Researcher: The surface in question is a helix, neighbouring strands and the C-terminal tail of a YCII-related domain-containing protein from Actinomycetota. The binder is a nanobody, numbered sequentially along its chain.

Target: MSYLWTAELTPGAETSDDDLAGAGIGKRFDDQAQAEAWLAEYYDDLSDLGVAQVSLFEEDRLVYGPMSLDEQ

Starting nanobody: QVQLQESGGGLVQAGDSLRLSCAASGRIPSNFAFGWFRQAPGKEREFVAGIELIDGSTHYADFVKGRFTISRDNVKNTVYLQMNSLKPEDTAVYYCAARFWISGSWAEEDFHYWGQGTQVTVSS

Computed backbone of the complex, before any changes:
Amino acid sequence: MSYLWTAELTPGAETSDDDLAGAGIGKRFDDQAQAEAWLAEYYDDLSDLGVAQVSLFEEDRLVYGPMSLDEQ
Amino acid sequence: QVQLQESGGGLVQAGDSLRLSCAASGRIPSNFAFGWFRQAPGKEREFVAGIELIDGSTHYADFVKGRFTISRDNVKNTVYLQMNSLKPEDTAVYYCAARFWISGSWAEEDFHYWGQGTQVTVSS
């Protein structure tokens, strides 16, 4: 099974697909727990890069999301 | 990343009250949840109480019902556990933990951020 995060950018952000890939968007994980642990470590970096929301997919199936990275 | 630090533990008598604090620092997305867990010597760590930041909803383990209250101070990014009517059985190290909102689960394995723990000792 293959899990990955997709990203939605803050309106007006000019972050490229290469920037997102360099930050780990599109990385594949063997299970959901590993994907979630990765996000728990890197969500600040994604937010700094202009990512506003993320969604978790298992192959082509949406597992959950979009999940906002914005502070309350 | 989020860092959590507990405080307020100590030695008290049965029947006393104690308030634990968990100071959270770093970026805290609105979809985080906070939980208190405890671990007595020789036992597995167990869920005590939790609060979802998005809507303020709370959840309590059955053994806690009516005695402990979890609350949050949004201004200070601090989560509290008010413990009333303490019993010797409540003696444990108490941990503050946090997770992203995912399934509403309060299982230990869903929490990715943990404090170092604070000792609570209740004597007869």

Modeller: That surface mixes acidic and hydrophobic side chains. All structures and binding changes here are computed predictions, not observations.

Researcher: What's the binding verdict on R27Y/F100Y/W101Y?

Modeller: Unfavorable: weaker predicted binding. Tyrosines enter the binding loops CDR1 and CDR3, but neither the start nor this variant docks reliably, so contacts offer no explanation.

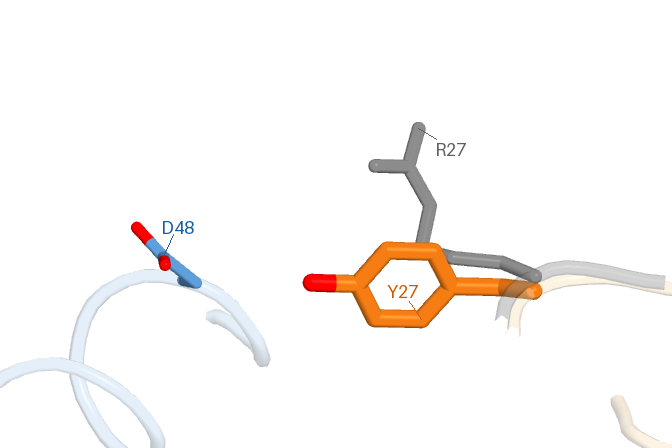
R27Y near target Asp48, with the old binder overlaid on the new pose, the old side chain gray, the new orange and target residues blue. Here and below, any dashes link polar atoms that lie close in one sampled model; some don't hold up in repeat predictions, and the text doesn't count them.

Researcher: Does I54R/F100Y lose or gain affinity against the start?

Modeller: It loses predicted affinity. CDR2 gains a charge and CDR3 a hydroxyl, and the binder's placement stays uncertain.

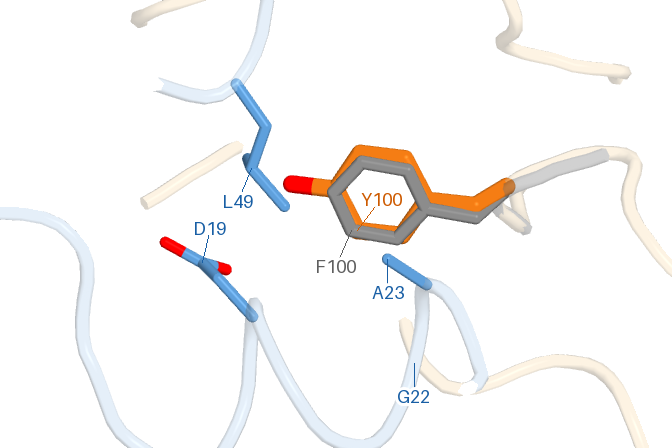
F100Y near target Asp19, Gly22, Ala23 and Leu49, with the old binder overlaid.

Researcher: Stronger or weaker with F32A/I102V?

Modeller: Weaker, as modelled. Two hydrophobic side chains shrink, with no dependable pose to interpret.

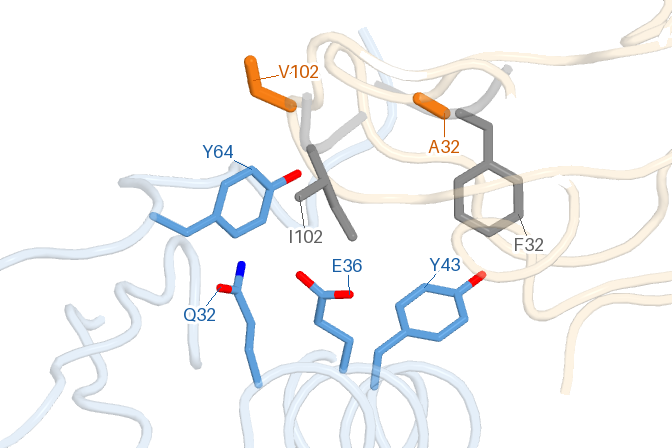
F32A/I102V with target Gln32, Glu36, Tyr43 and Tyr64.

Researcher: Does I28Y/F100E enhance binding?

Modeller: No, it reduces predicted binding. Glutamate may suit an acidic target poorly, but the docking is unresolved. The start remains the working design.

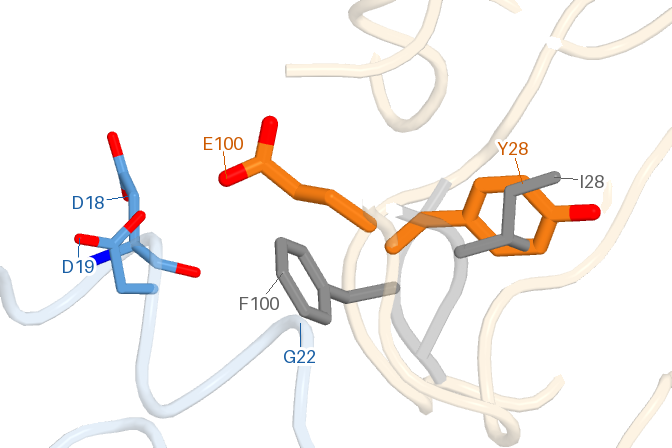
I28Y/F100E near target Asp18, Asp19 and Gly22, with the old binder overlaid.

Researcher: What's the verdict on S103R/D110N?

Modeller: Favorable: stronger predicted binding, and a credible pose emerges. In CDR3, Asn110 grazes target Glu36, while Arg103 lies near the like-charged target Arg61, so contacts hardly explain the gain. Making the loop more positive may suit the acidic surface overall. Both mutations enter the working design.

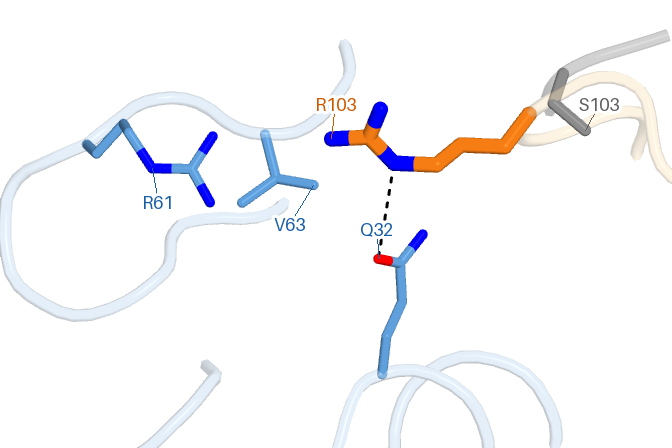
S103R with target Gln32, Arg61 and Val63.

Researcher: Does N31K/R103A lose or gain affinity against that design?

Modeller: It loses computed affinity. Binder Asn31 rests against target Met67 beforehand, and afterwards the pose is uncertain. Lysine may fit poorly there, or the binder may need Arg103; this trial cannot separate them.

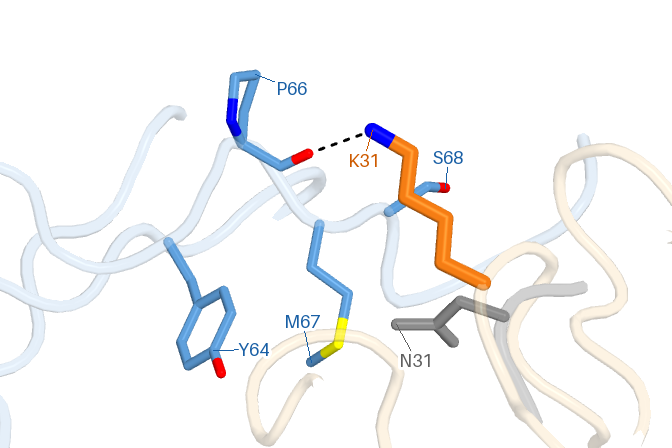
N31K with target Tyr64, Pro66, Met67 and Ser68.

Researcher: Is P29V/N31D stronger or weaker?

Modeller: Stronger, by prediction, and both CDR1 mutations stay. Val29 keeps proline's contacts with target Tyr43 and Leu69. Asp31 still touches target Met67 and adds a hydrogen bond to Tyr64, plausibly because carboxylate is a good acceptor for a tyrosine hydroxyl. Binder Arg27 trades its Asp44 backbone hydrogen bond and Asp48 salt bridge for a bond to the target's Leu69 backbone, while binder Phe100 leaves Leu69.

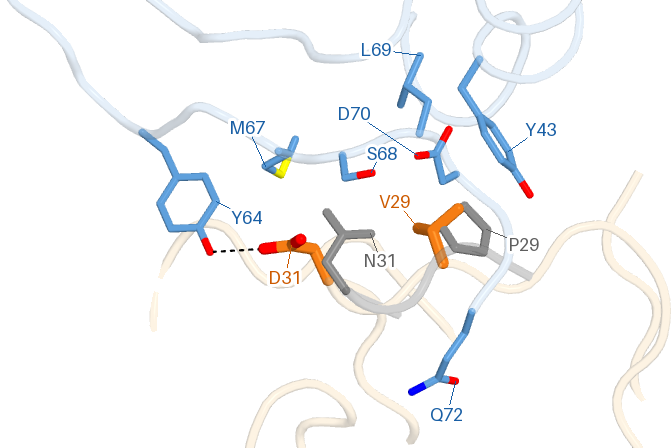
P29V/N31D with target Tyr43, Tyr64, Met67 and Leu69.

Researcher: Does I28N/I102V enhance binding?

Modeller: No, predicted binding falls sharply, leaving no reliable pose. In the working design, Ile28 hydrogen-bonds backbone to backbone with target Gln72, and Ile102 nestles against target Trp5, Glu36, Tyr64 and Met67. Valine may underfill that patch, while asparagine could unsettle CDR1.

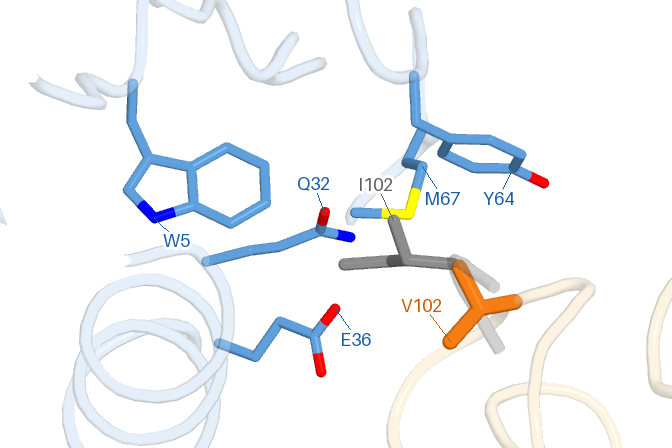
I102V overlaid on the earlier pose, with target Trp5, Glu36, Tyr64 and Met67.

Researcher: What's the verdict on D31S/R99F/F100V?

Modeller: Unfavorable: far weaker predicted binding, and uncertain docking. The mutations replace binder Asp31, bonded to target Tyr64; Arg99, salt-bridged to target Glu36; and Phe100, seated against target Leu39, Ala40, Tyr43 and Met67. Losing either charge or the ring's bulk at 100 could be responsible.

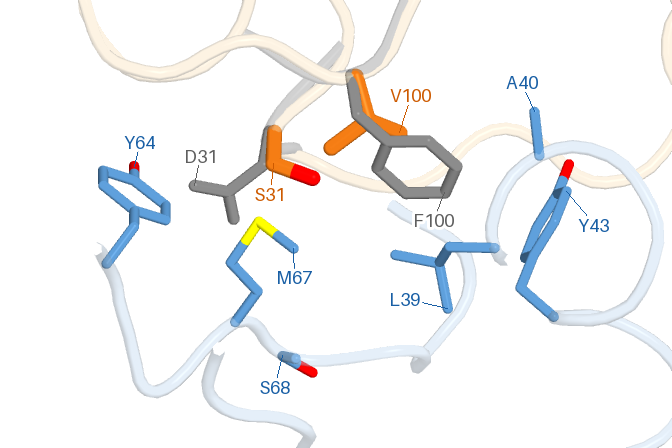
D31S/F100V overlaid on the earlier pose, with target Leu39, Tyr43, Tyr64 and Met67.

Researcher: Does F32L/F100G lose or gain affinity?

Modeller: It loses a great deal of predicted affinity and cannot be placed with confidence. Both binder phenylalanines normally touch target Tyr43. Leucine lacks their flat face, and glycine probably leaves a hydrophobic patch uncovered while loosening CDR3.

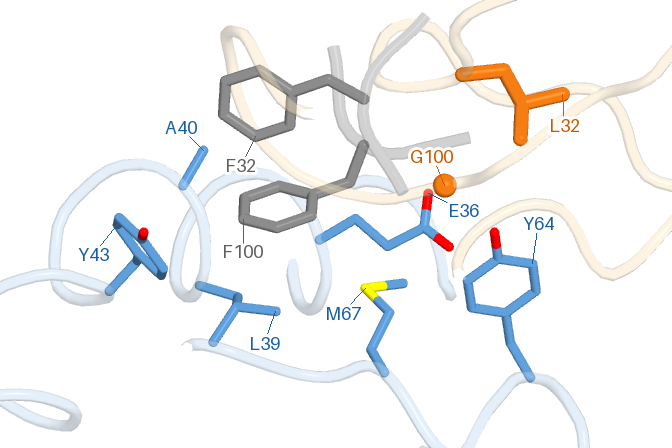
F32L/F100G with target Leu39, Ala40, Tyr43 and Met67.

Researcher: Stronger or weaker with F100W/R103P?

Modeller: Much weaker, as modelled, with no settled pose. Tryptophan may be too large for binder Phe100's site. Arg103 in the working design now hydrogen-bonds to target Gln32, which proline's side chain cannot do.

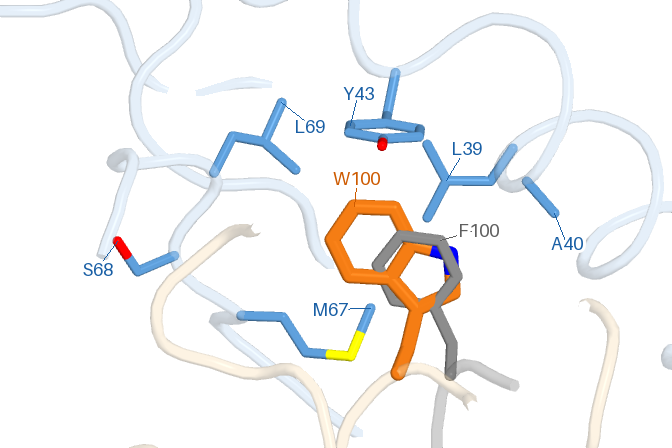
F100W with target Leu39, Ala40, Tyr43 and Met67.

Researcher: Does F100S/R103I enhance binding?

Modeller: No, it greatly reduces predicted binding, and placement is again doubtful. Small, polar serine seems a poor substitute for a ring against the target helix, and isoleucine's side chain cannot hydrogen-bond to target Gln32.

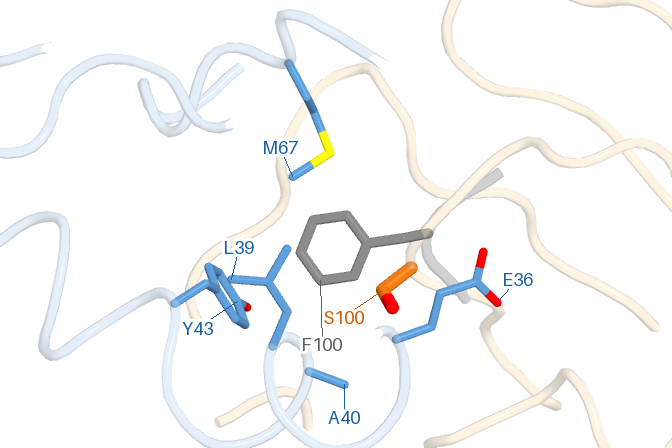
F100S with target Leu39, Ala40, Tyr43 and Met67.

Researcher: What's the verdict on S30I/G104A/E108A?

Modeller: Favorable: stronger predicted binding, so all three join the working design. In CDR1, Ile30 lies against target Gln72, which serine only brushes. Ala104 and Ala108 make no lasting target contact, like the residues they replace, yet binder Arg103 gains a salt bridge to target Glu36. Better packing, a stiffer CDR3 or less negative charge could each contribute.

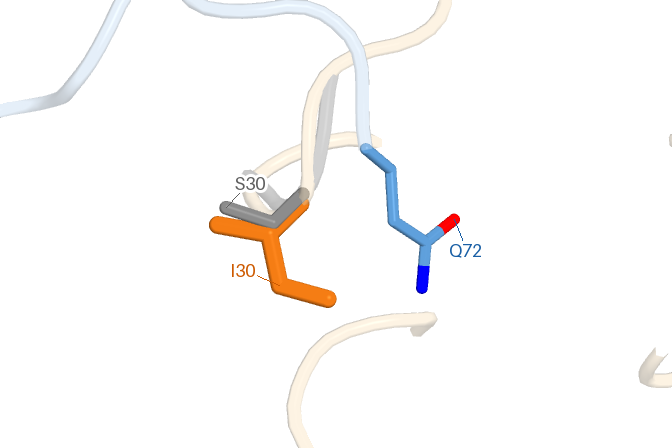
S30I with target Gln72.

Researcher: Does V29I/Y113F lose or gain affinity?

Modeller: It loses heavily in the prediction. Binder Val29 at this stage touches just target Leu69, and isoleucine adds Tyr43 and Met67. In CDR3, Phe113 also reaches Tyr43 but loses tyrosine's hydrogen bond to the target's Ala40 backbone, and binder Arg99 loses its bridge to Glu36. Those polar losses may outweigh the extra packing and the new contacts from binder Val2, Arg27 and Trp101.

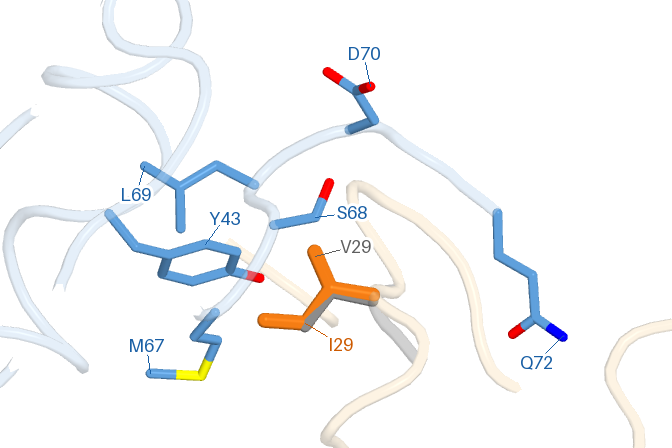
V29I with target Tyr43, Met67 and Leu69.

Researcher: Is D31S/H112Y/Y113F stronger or weaker?

Modeller: Far weaker, by prediction. Binder Ser31 bonds to the target's Ser68 backbone, giving up Tyr64 and Met67. Binder Tyr112 keeps histidine's contacts with target Ala37 and Ala40 and hydrogen-bonds to Glu36, perhaps competing with binder Arg99, whose salt bridge disappears. Phe113 again lacks the Ala40 bond, and binder Ile30 and Arg72 lose their hold on target Gln72.

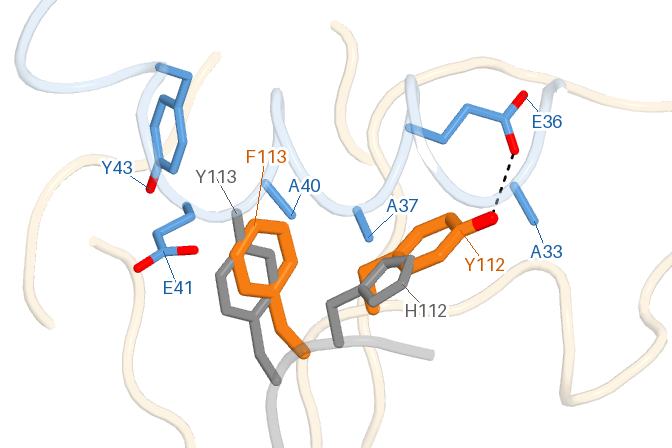
H112Y/Y113F with target Glu36, Ala37, Ala40 and Tyr43.

Researcher: Does D31W/Y113W enhance binding?

Modeller: No, modelled binding drops steeply. Binder Trp31 touches target Met67 and Trp113 touches target Ala40 and Tyr43, but the hydrogen bonds to Tyr64 and Ala40 are gone. Binder Arg103 also loses its packing with target Gln32 and bridge to Glu36, and binder His112 leaves target Ala37. Bulk apparently cannot replace well-placed polar groups.

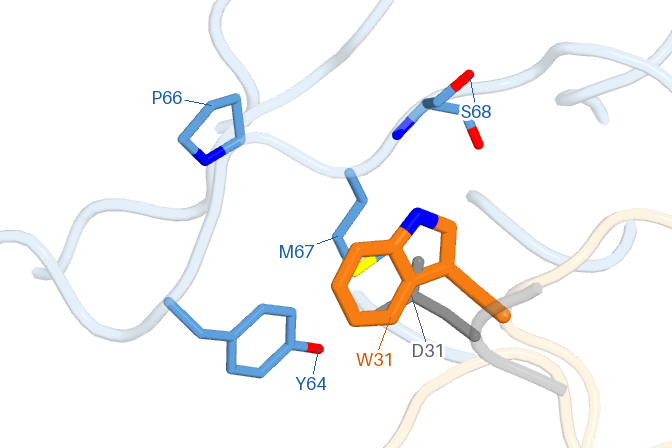
D31W with target Tyr64, Pro66, Met67 and Ser68.

Researcher: What's the verdict on I102K/H112W?

Modeller: Unfavorable: much weaker predicted binding, without a trustworthy pose. Binder Ile102 sits against target Trp5, Glu36 and Tyr64, where burying lysine's charge may be costly despite the nearby acid. Tryptophan may crowd target Ala37 and Ala40, where histidine fits.

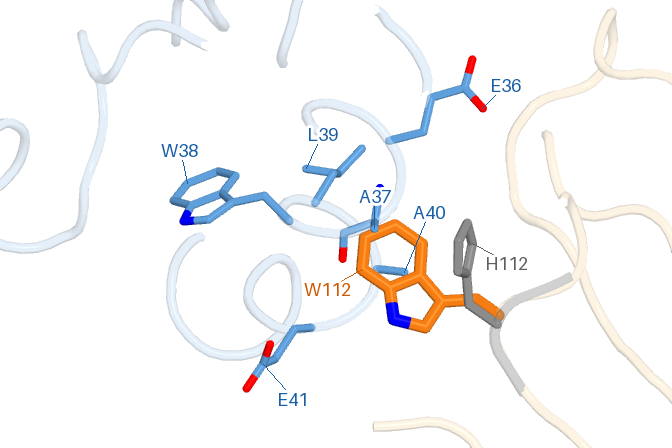
H112W overlaid on the earlier pose, with target Glu36, Ala37, Ala40 and Glu41.

Researcher: Which design is best overall?

Modeller: The one carrying P29V/S30I/N31D/S103R/G104A/E108A/D110N, with a confident modelled interface and far better predicted binding than the start.

Its sequence: QVQLQESGGGLVQAGDSLRLSCAASGRIVIDFAFGWFRQAPGKEREFVAGIELIDGSTHYADFVKGRFTISRDNVKNTVYLQMNSLKPEDTAVYYCAARFWIRASWAAENFHYWGQGTQVTVSS

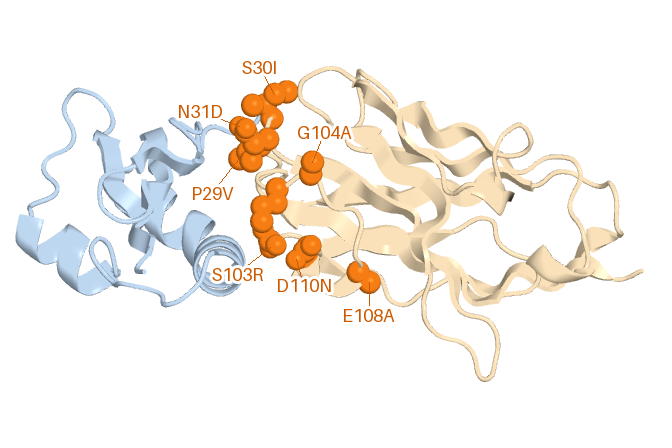
The whole final complex, with the target pale blue, the binder pale orange and side chains that differ from the start as orange spheres.

Researcher: What does this target want from a binder?

Modeller: Every trial combines mutations, so individual preferences are inferences. The predictions favor a closely fitted hydrophobic centre: binder Phe100 against target Leu39, Ala40, Tyr43 and Met67, Phe32 against target Tyr43, and Ile102 against target Trp5 and Tyr64. Along the tail, they favor branched binder Val29 and Ile30 beside target Leu69 and Gln72, with binder Ile28 supplying a backbone bond.

Around that centre, they favor matched polar groups: binder Arg99 and Arg103 for target Glu36, Arg27 for target Asp44, Asp31 for target Tyr64, and Tyr113 for the target's Ala40 backbone. They argue against replacing binder Phe100, shrinking or charging Ile102, enlarging His112, and trading those hydrogen bonds and salt bridges for extra packing.